Client: Which surface does my minibinder cover on this Ni/Fe hydrogenase from Bacteroidota?

The target sequence is MQKLPQILIYGYGNPGRQDDGLGNHFVEMAKEWAAEQGLKNIAFDSNYQLNIEDAAEIADKDIVIFVDASLEEIDSFVLDEITPDAKVEFSMHAVSASYVVHLCKEIYPHCPAAWLLHLKGYEWEFREGLTEKALVNCQKAFEHLKPILLNPQQLLDYPQTH

The starting binder is MLSEEEREELQEIKEEYREMIRIDLLRLLDLTKKLKKSKENDDDDDDDDDENEELEEEIENIKSILSKLVPIWQKIKEILNSQ

Backbone model:
Amino acid sequence: MQKLPQILIYGYGNPGRQDDGLGNHFVEMAKEWAAEQGLKNIAFDSNYQLNIEDAAEIADKDIVIFVDASLEEIDSFVLDEITPDAKVEFSMHAVSASYVVHLCKEIYPHCPAAWLLHLKGYEWEFREGLTEKALVNCQKAFEHLKPILLNPQQLLDYPQTH
Amino acid sequence: MLSEEEREELQEIKEEYREMIRIDLLRLLDLTKKLKKSKENDDDDDDDDDENEELEEEIENIKSILSKLVPIWQKIKEILNSQ
């Protein structure tokens, strides 16, 4: 019917630090599921951290979903729309998803609808292995996201307008 | 199916493209900021219009180069990410 939106799911973090590997794990789950469903409109990427060149990778997408582990006091997961934030461009410590989106908007005439999926994590020691609670949260987030990925218009706009 | 040597070579090529893209994006960001600043300082100096045209031309040249580099970089990542 209509052309499906082109989606990038980009998970980031350090799998060598326990639950900091949640974003990378989410991407692997979603990639396997998308292949089983025969979905061709979803691309996947993962890295230890975000970089400025990611602004170029997202520029030709309709939707980007960044996936990260969270230390915050959240319940299981949160999916938030990203607002571009130029202030973070001067940080010497890390490039944020908000800054990547800001770069994309500064450089390209088009920029995807951008979302950040926060997955609640618990342990962060120098070792591999997600905690069981973090895995449950990851699975809950994935179950929430599946129907959205099958009908992703709601991530682009509010459907009551069209 | 990639051999170990072919995988290593492709990883090196991916990194080379990543570096070229990063350099071009940093340059593009710098030029975009200069052009925006120049247009906000809309003084009566005609030389500013010529500089703006040169900035706009360089920006378009870099965007043209990026439009060729980025798809190749993305394709390499897809190949490496496939089992």

Consultant: It covers a hydrophobic patch formed by target I52, A56, L103 and I107, bordered by acidic D45, E53 and E57. Binder helix 1 supplies leucines and arginines, while helix 2 reaches from the target's I107 to its D45. All the structures here are computed, so every effect on binding is a prediction rather than a measurement.

Client: Take K36R+L66V+W73N. Binder K36 in helix 1 has no lasting contact. In helix 2, L66 grazes target Y108, and W73 rests on target E53 and E57. Hypothetically, would this make binding worse or better?

Consultant: Neither, by prediction, so the start remains the working design. The binder shifts, R36 forms a salt bridge with target E106, and V66 brushes A56 and Y108. N73 loses the tryptophan's contacts, and the salt bridges to target E53 from R22 and to E57 from K77 disappear. Gains and losses may cancel.

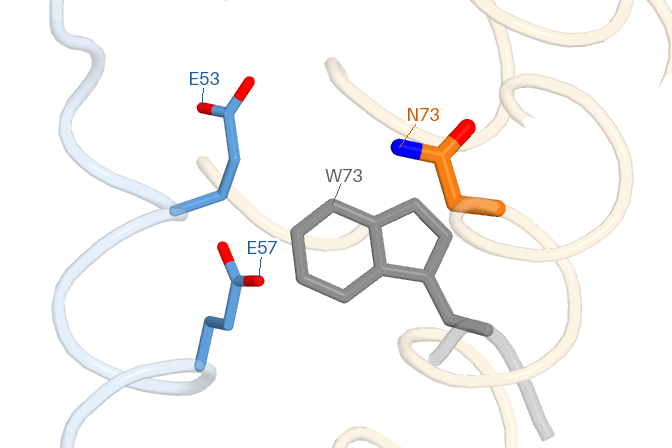
W73N near target E53 and E57, with the old side chain gray, the new one orange and target residues blue. Each close-up shows one of several predicted models, with close polar atoms joined by dashes; the discussion ignores those that don't recur across predictions.

Client: In helix 1, R18 forms a salt bridge with target E53, and L28 lies against target I107. Would R18H+L28M make the binder better?

Consultant: Probably not; predicted binding looks worse, and the binder has no reliable placement. Histidine is shorter than arginine and mostly uncharged, so it may fail to pair with the glutamate, though L28M could contribute.

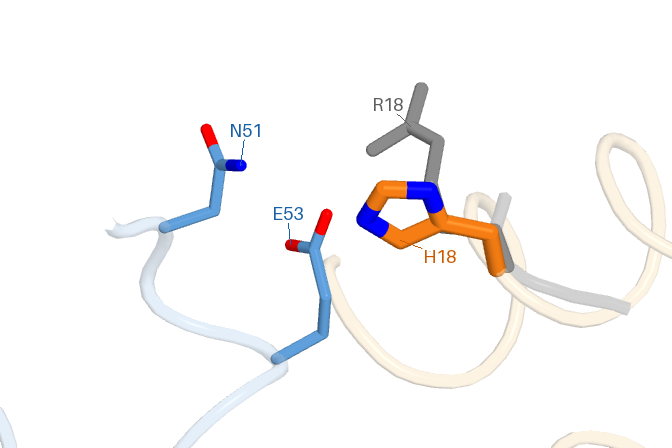
R18H with target N51 and E53, the variant overlaid on the earlier pose.

Client: Relative to the working design, would R18N+L28Q, at those same contacts with target E53 and I107, be expected to raise or lower binding?

Consultant: Lower it, most likely. Again no dependable pose emerges. Both designs give up the positive charge at position 18, a plausible shared cause, but both also alter L28.

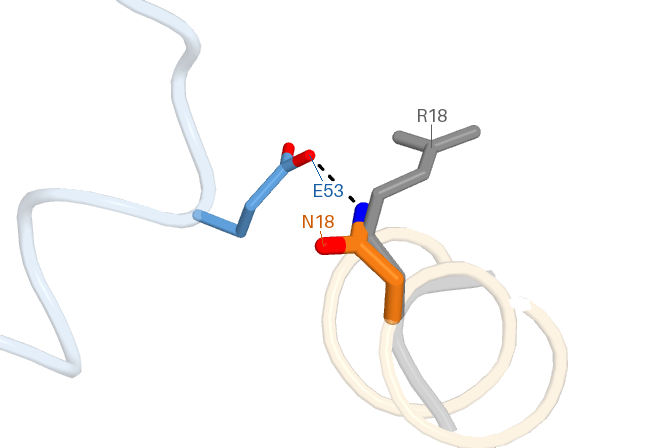
R18N beside target E53.

Client: L26 in helix 1 touches target I52, and K63 in helix 2 hydrogen-bonds to the backbone of target I107. Is L26M+K63L predicted to be a stronger binder?

Consultant: No, it is expected to bind about as well, and we leave it aside. M26 keeps a greasy contact with target I52. L63 cannot make the hydrogen bond but leans on target Y108, which may compensate.

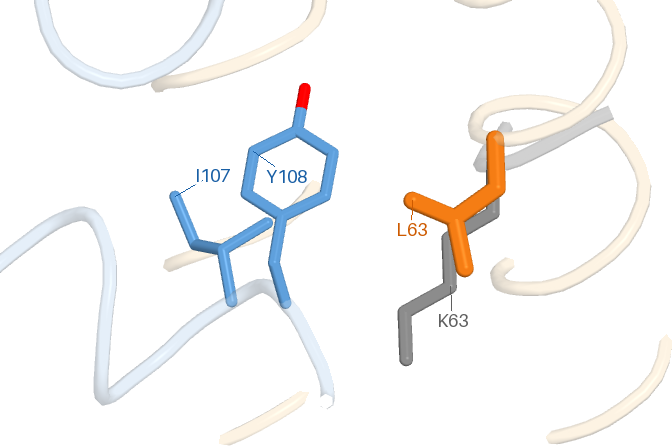
K63L near target I107 and Y108.

Client: In helix 1, I21 skims target E53 and A56, L25 sits against I52, E53 and I107, and L26 meets I52. Does I21K+L25P+L26M bind less well in the model?

Consultant: Yes, far less well, with no credible predicted pose. Proline lacks the backbone NH a helix needs and probably distorts this one at the interface. L26M was tolerated earlier, but I21K may share the blame.

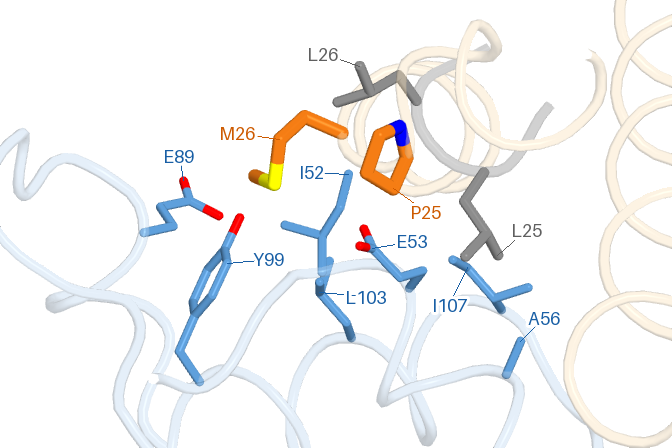
L25P and L26M near target I52, E53 and I107, the variant overlaid on the earlier pose.

Client: Binder L28 contacts target I107, and its neighbor L29 contacts L103. Hypothetically, would L28Q+L29I weaken or strengthen binding?

Consultant: Neither is predicted, so the working design stands. I29 still covers target L103, while Q28 only brushes I107. Since glutamine is tolerated here, R18N becomes the likelier culprit in the earlier pair.

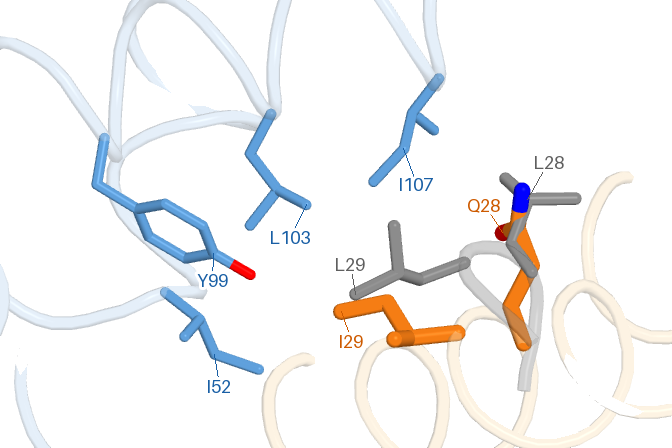
L28Q and L29I near target L103 and I107.

Client: Binder L25 and L26 share target I52, with L25 also reaching E53 and I107. Q74 in helix 2 hydrogen-bonds to the backbone of target E57. Would L25A+L26K+Q74M be an improvement?

Consultant: Probably not; it looks worse, and the model cannot place it with confidence. Alanine shrinks a hydrophobic contact, lysine brings charge beside target I52, and methionine gives up the hydrogen bond. Any of these could matter.

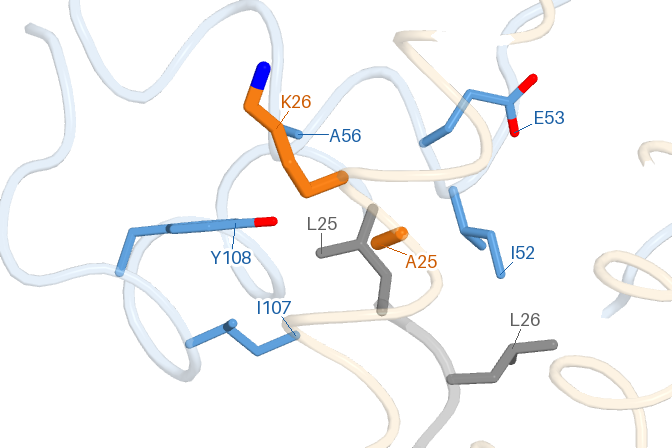
L25A and L26K near target I52, E53 and I107.

Client: Binder L28 rests on target I107, and K77 in helix 2 forms salt bridges with D45 and E57. Would you expect L28F+K77G to raise or lower binding?

Consultant: Lower it, most likely, and the pose is uncertain. Glycine removes the charge pairing and tends to loosen helices. The bulkier phenylalanine may also fit poorly.

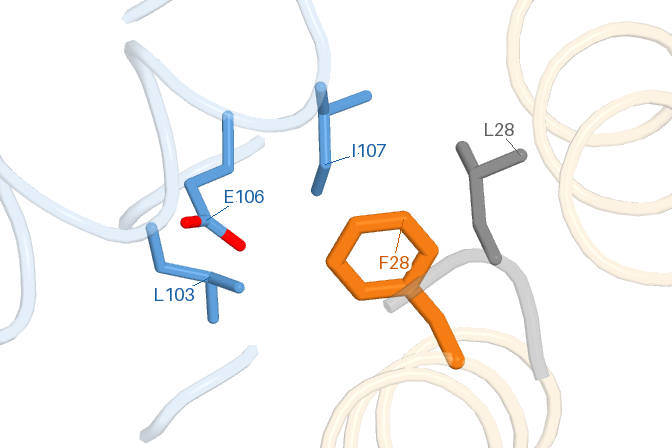
L28F near target L103, E106 and I107.

Client: K33 in helix 1 and K75 in helix 2 make no regular contact, while K63 bonds to the backbone of target I107. Is K33R+K63R+K75A a stronger binder?

Consultant: Yes, it is predicted to be stronger and becomes the working design. R33 lies against target E106 and forms a salt bridge with it, R63 preserves the backbone bond, and A75 stays clear. Binder L29 also reaches target I107. Arginine's reach and broad charged tip may explain the gain, though no mutation is isolated.

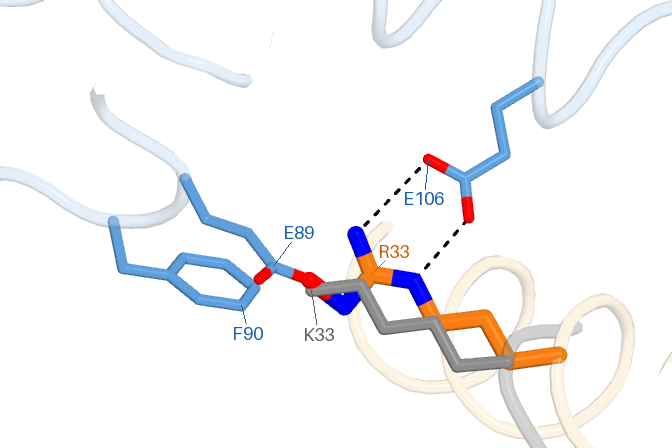
K33R near target E89, F90 and E106.

Client: Now R22 in helix 1 touches target I52 and pairs with E53, R33 pairs with E106, and L66 grazes Y108. Does R22K+R33Y+L66I bind less well?

Consultant: Yes, less well by prediction. K22 only skims target I52 and E53, Y33 loses E106, and I66 makes light contact with A56 and Y108. The lost salt bridges are the likely cost, and lysine's charge alone does not preserve the one at position 22.

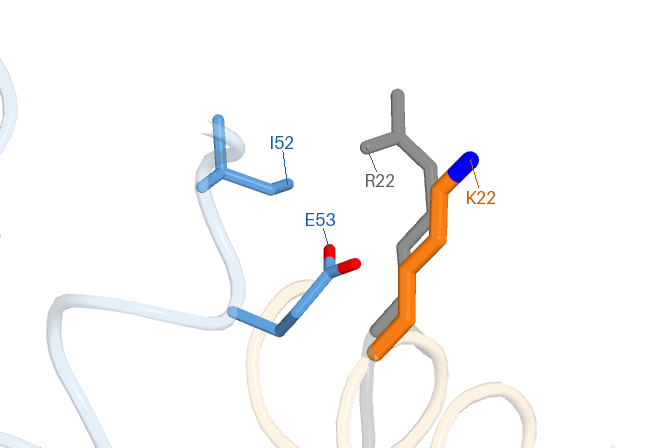
R22K beside target I52 and E53.

Client: In helix 1, K14 has no persistent contact, and I21 just reaches target E53 and A56. Hypothetically, would K14V+I21M be worse or better?

Consultant: Better in the model, so both mutations carry forward. M21 settles against target E53, while V14 stays off the interface. Binder T32 gains target I107, and V70 and Q74 engage E57, although K77 loses its salt bridge there. The longer, flexible methionine may help the helices seat, but V14 could act indirectly.

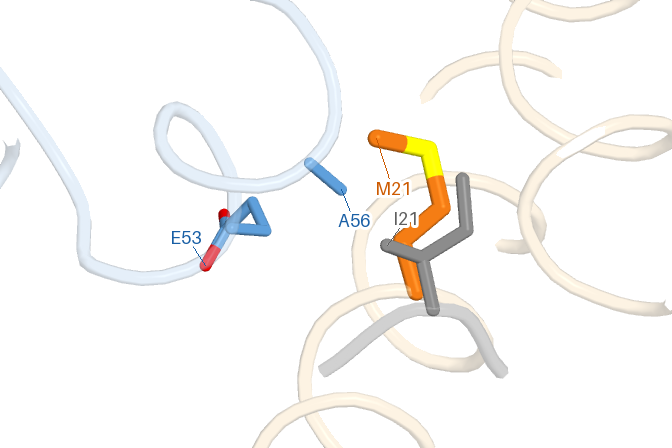
I21M near target E53 and A56.

Client: Binder L25 now nestles among target I52, A55, A56 and I107, and R33 still pairs with E106. Would L25H+R33L make the binder better?

Consultant: Probably not; predicted binding looks far worse. H25 touches target I52, E53 and I107 and hydrogen-bonds to Y108, but leaves the alanines. L33 loses E106, though binder K36 picks it up. Burying a polar ring in a greasy site probably costs more than its hydrogen bond repays, and losing R33 may add to that.

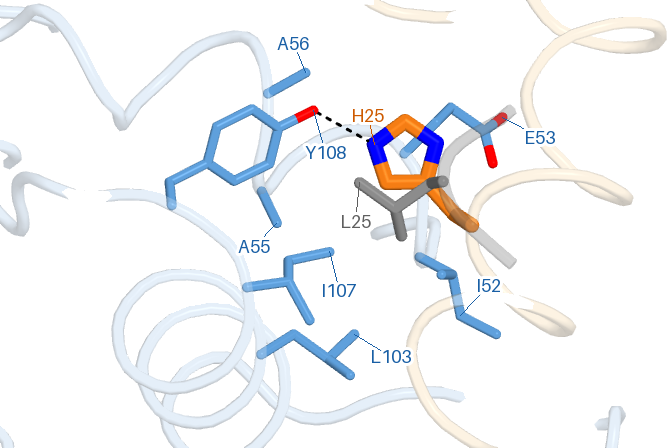
L25H among target I52, A55, A56, I107 and Y108.

Client: Binder L26 meets target I52, L29 covers L103, E106 and I107, and R33 pairs with E106. Is L26F+L29W+R33H expected to raise or lower binding?

Consultant: Lower it, most likely by a lot. The rings of F26 and W29 keep hydrophobic contacts, but H33 hardly reaches target E106, and binder L25 loses I52 and I107. The bulky rings may prop the helix away from the patch.

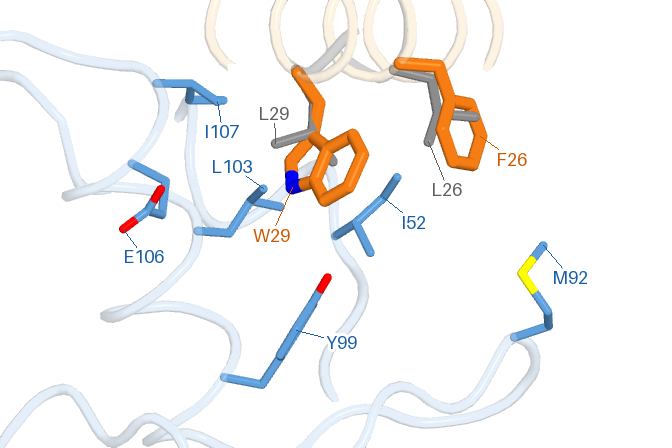
L26F and L29W near target I52, L103 and I107.

Client: Binder L25 occupies its hydrophobic site. In helix 2, L66 now touches target A56, and E78 forms a salt bridge with target K31. Is L25V+L66F+E78Y stronger?

Consultant: No, it is a weaker predicted binder, in a different pose. F66 reaches target I52, M92 and L103, V25 moves to E53, A56, I107 and Y108, and Y78 loses K31. Shrinking one interface side chain while enlarging another may favor this rearrangement.

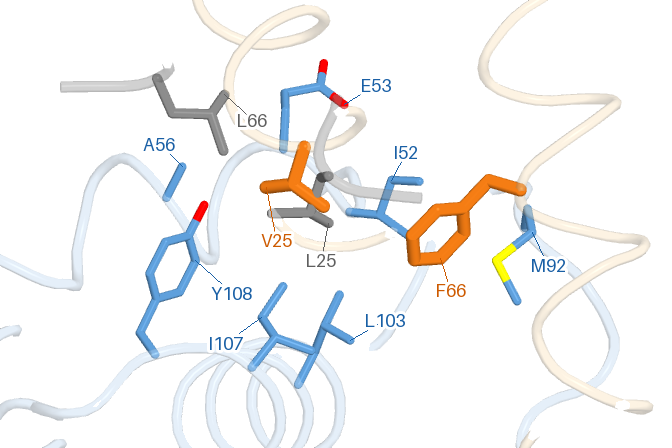
L25V and L66F near target I52, A56, M92, L103 and I107.

Client: Binder L28 lies on target I107 and Y108, L29 on L103, E106 and I107, and L66 on A56. Does L28E+L29M+L66A bind less well?

Consultant: Yes, far less well in the prediction, which finds no trustworthy pose. Neutral glutamine was tolerated at position 28, but glutamate brings negative charge to a hydrophobic patch with an acidic rim. Alanine at 66 may also leave a gap.

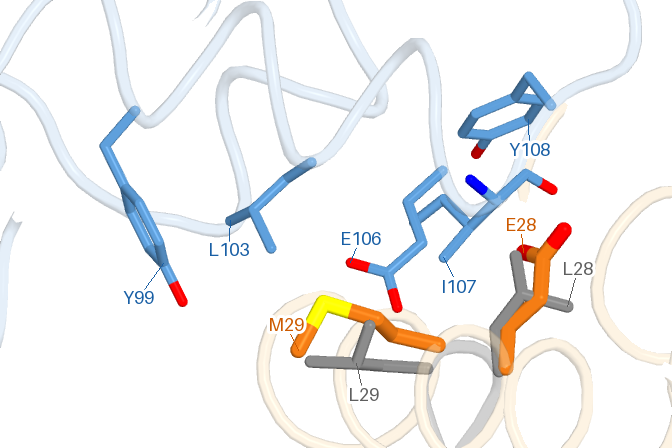
L28E and L29M near target L103, E106, I107 and Y108, the variant overlaid on the earlier pose.

Client: K39 in helix 1 and D48 in helix 2 have no stable contacts, and W73 rests on target E57. Hypothetically, would K39E+D48F+W73Y bind worse or better?

Consultant: Better, as modelled, and it becomes the working design. Y73 lies against target D45 and hydrogen-bonds to D45 and N47, while binder K77 gains bonds to N47 and the S46 backbone. Tyrosine's hydroxyl plausibly suits this polar strand at a distance asparagine could not span. E39 and F48 stay off the target, though indirect effects remain possible.

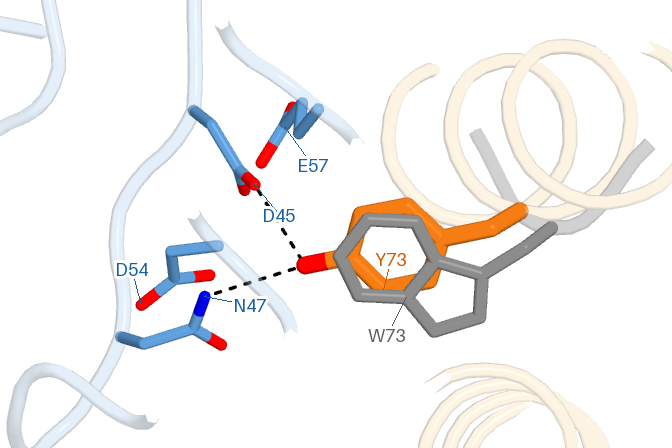
W73Y near target D45, N47, D54 and E57.

Client: Binder R18 now hydrogen-bonds to target N47 and pairs with E53 and D54. N81 in helix 2 skims target K31 and S46. Would R18K+N81D improve the binder?

Consultant: Probably not; predicted binding looks unchanged, so neither is kept. The pose differs, however, with K18 against target I107 and D81 out of contact. The contacts don't explain the tie, and it doesn't show that lysine can do arginine's job.

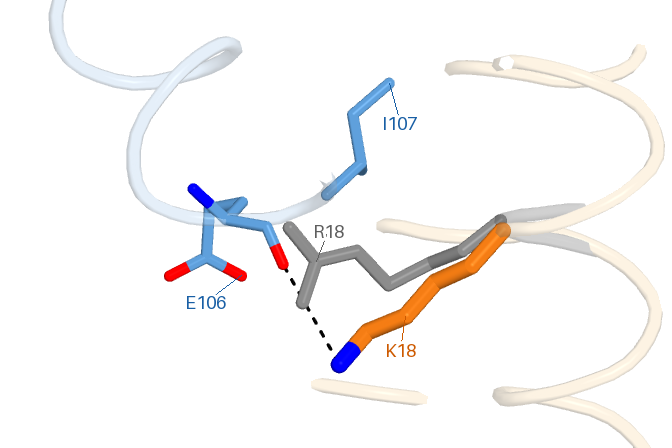
R18K near target E106 and I107, the old binder overlaid on the new pose.

Client: Which design comes out best overall?

Consultant: The one carrying K14V+I21M+K33R+K39E+D48F+K63R+W73Y+K75A. It has a confidently modelled interface and is predicted to bind far better than the start.

Its sequence is MLSEEEREELQEIVEEYREMMRIDLLRLLDLTRKLKKSEENDDDDDDFDDENEELEEEIENIRSILSKLVPIYQAIKEILNSQ

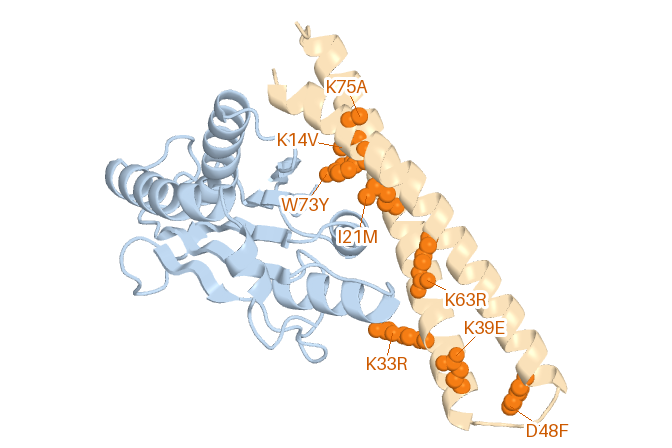
The final complex, with the target pale blue, the binder pale orange and side chains that differ from the start as orange spheres.

Client: So what does this target want from a binder?

Consultant: The predictions favor medium-sized hydrophobic side chains at binder positions 25, 26, 28, 29 and 66, covering target I52, A55, A56, L103, I107 and Y108. Leucine at 25 looks especially important, since every design replacing it fares worse, though always alongside other mutations.

Around that patch, they favor arginines at binder 18, 22 and 33 facing target E53, D54 and E106, with M21 against E53 and R63 bonding to the I107 backbone. On helix 2, they favor Y73 and K77 for the target's D45 to N47 strand, and V70 and Q74 for its E57.

They disfavor proline or glycine in the contacting helices, charges or bulky rings on the hydrophobic patch, and giving up the positive side chains that meet the acidic rim.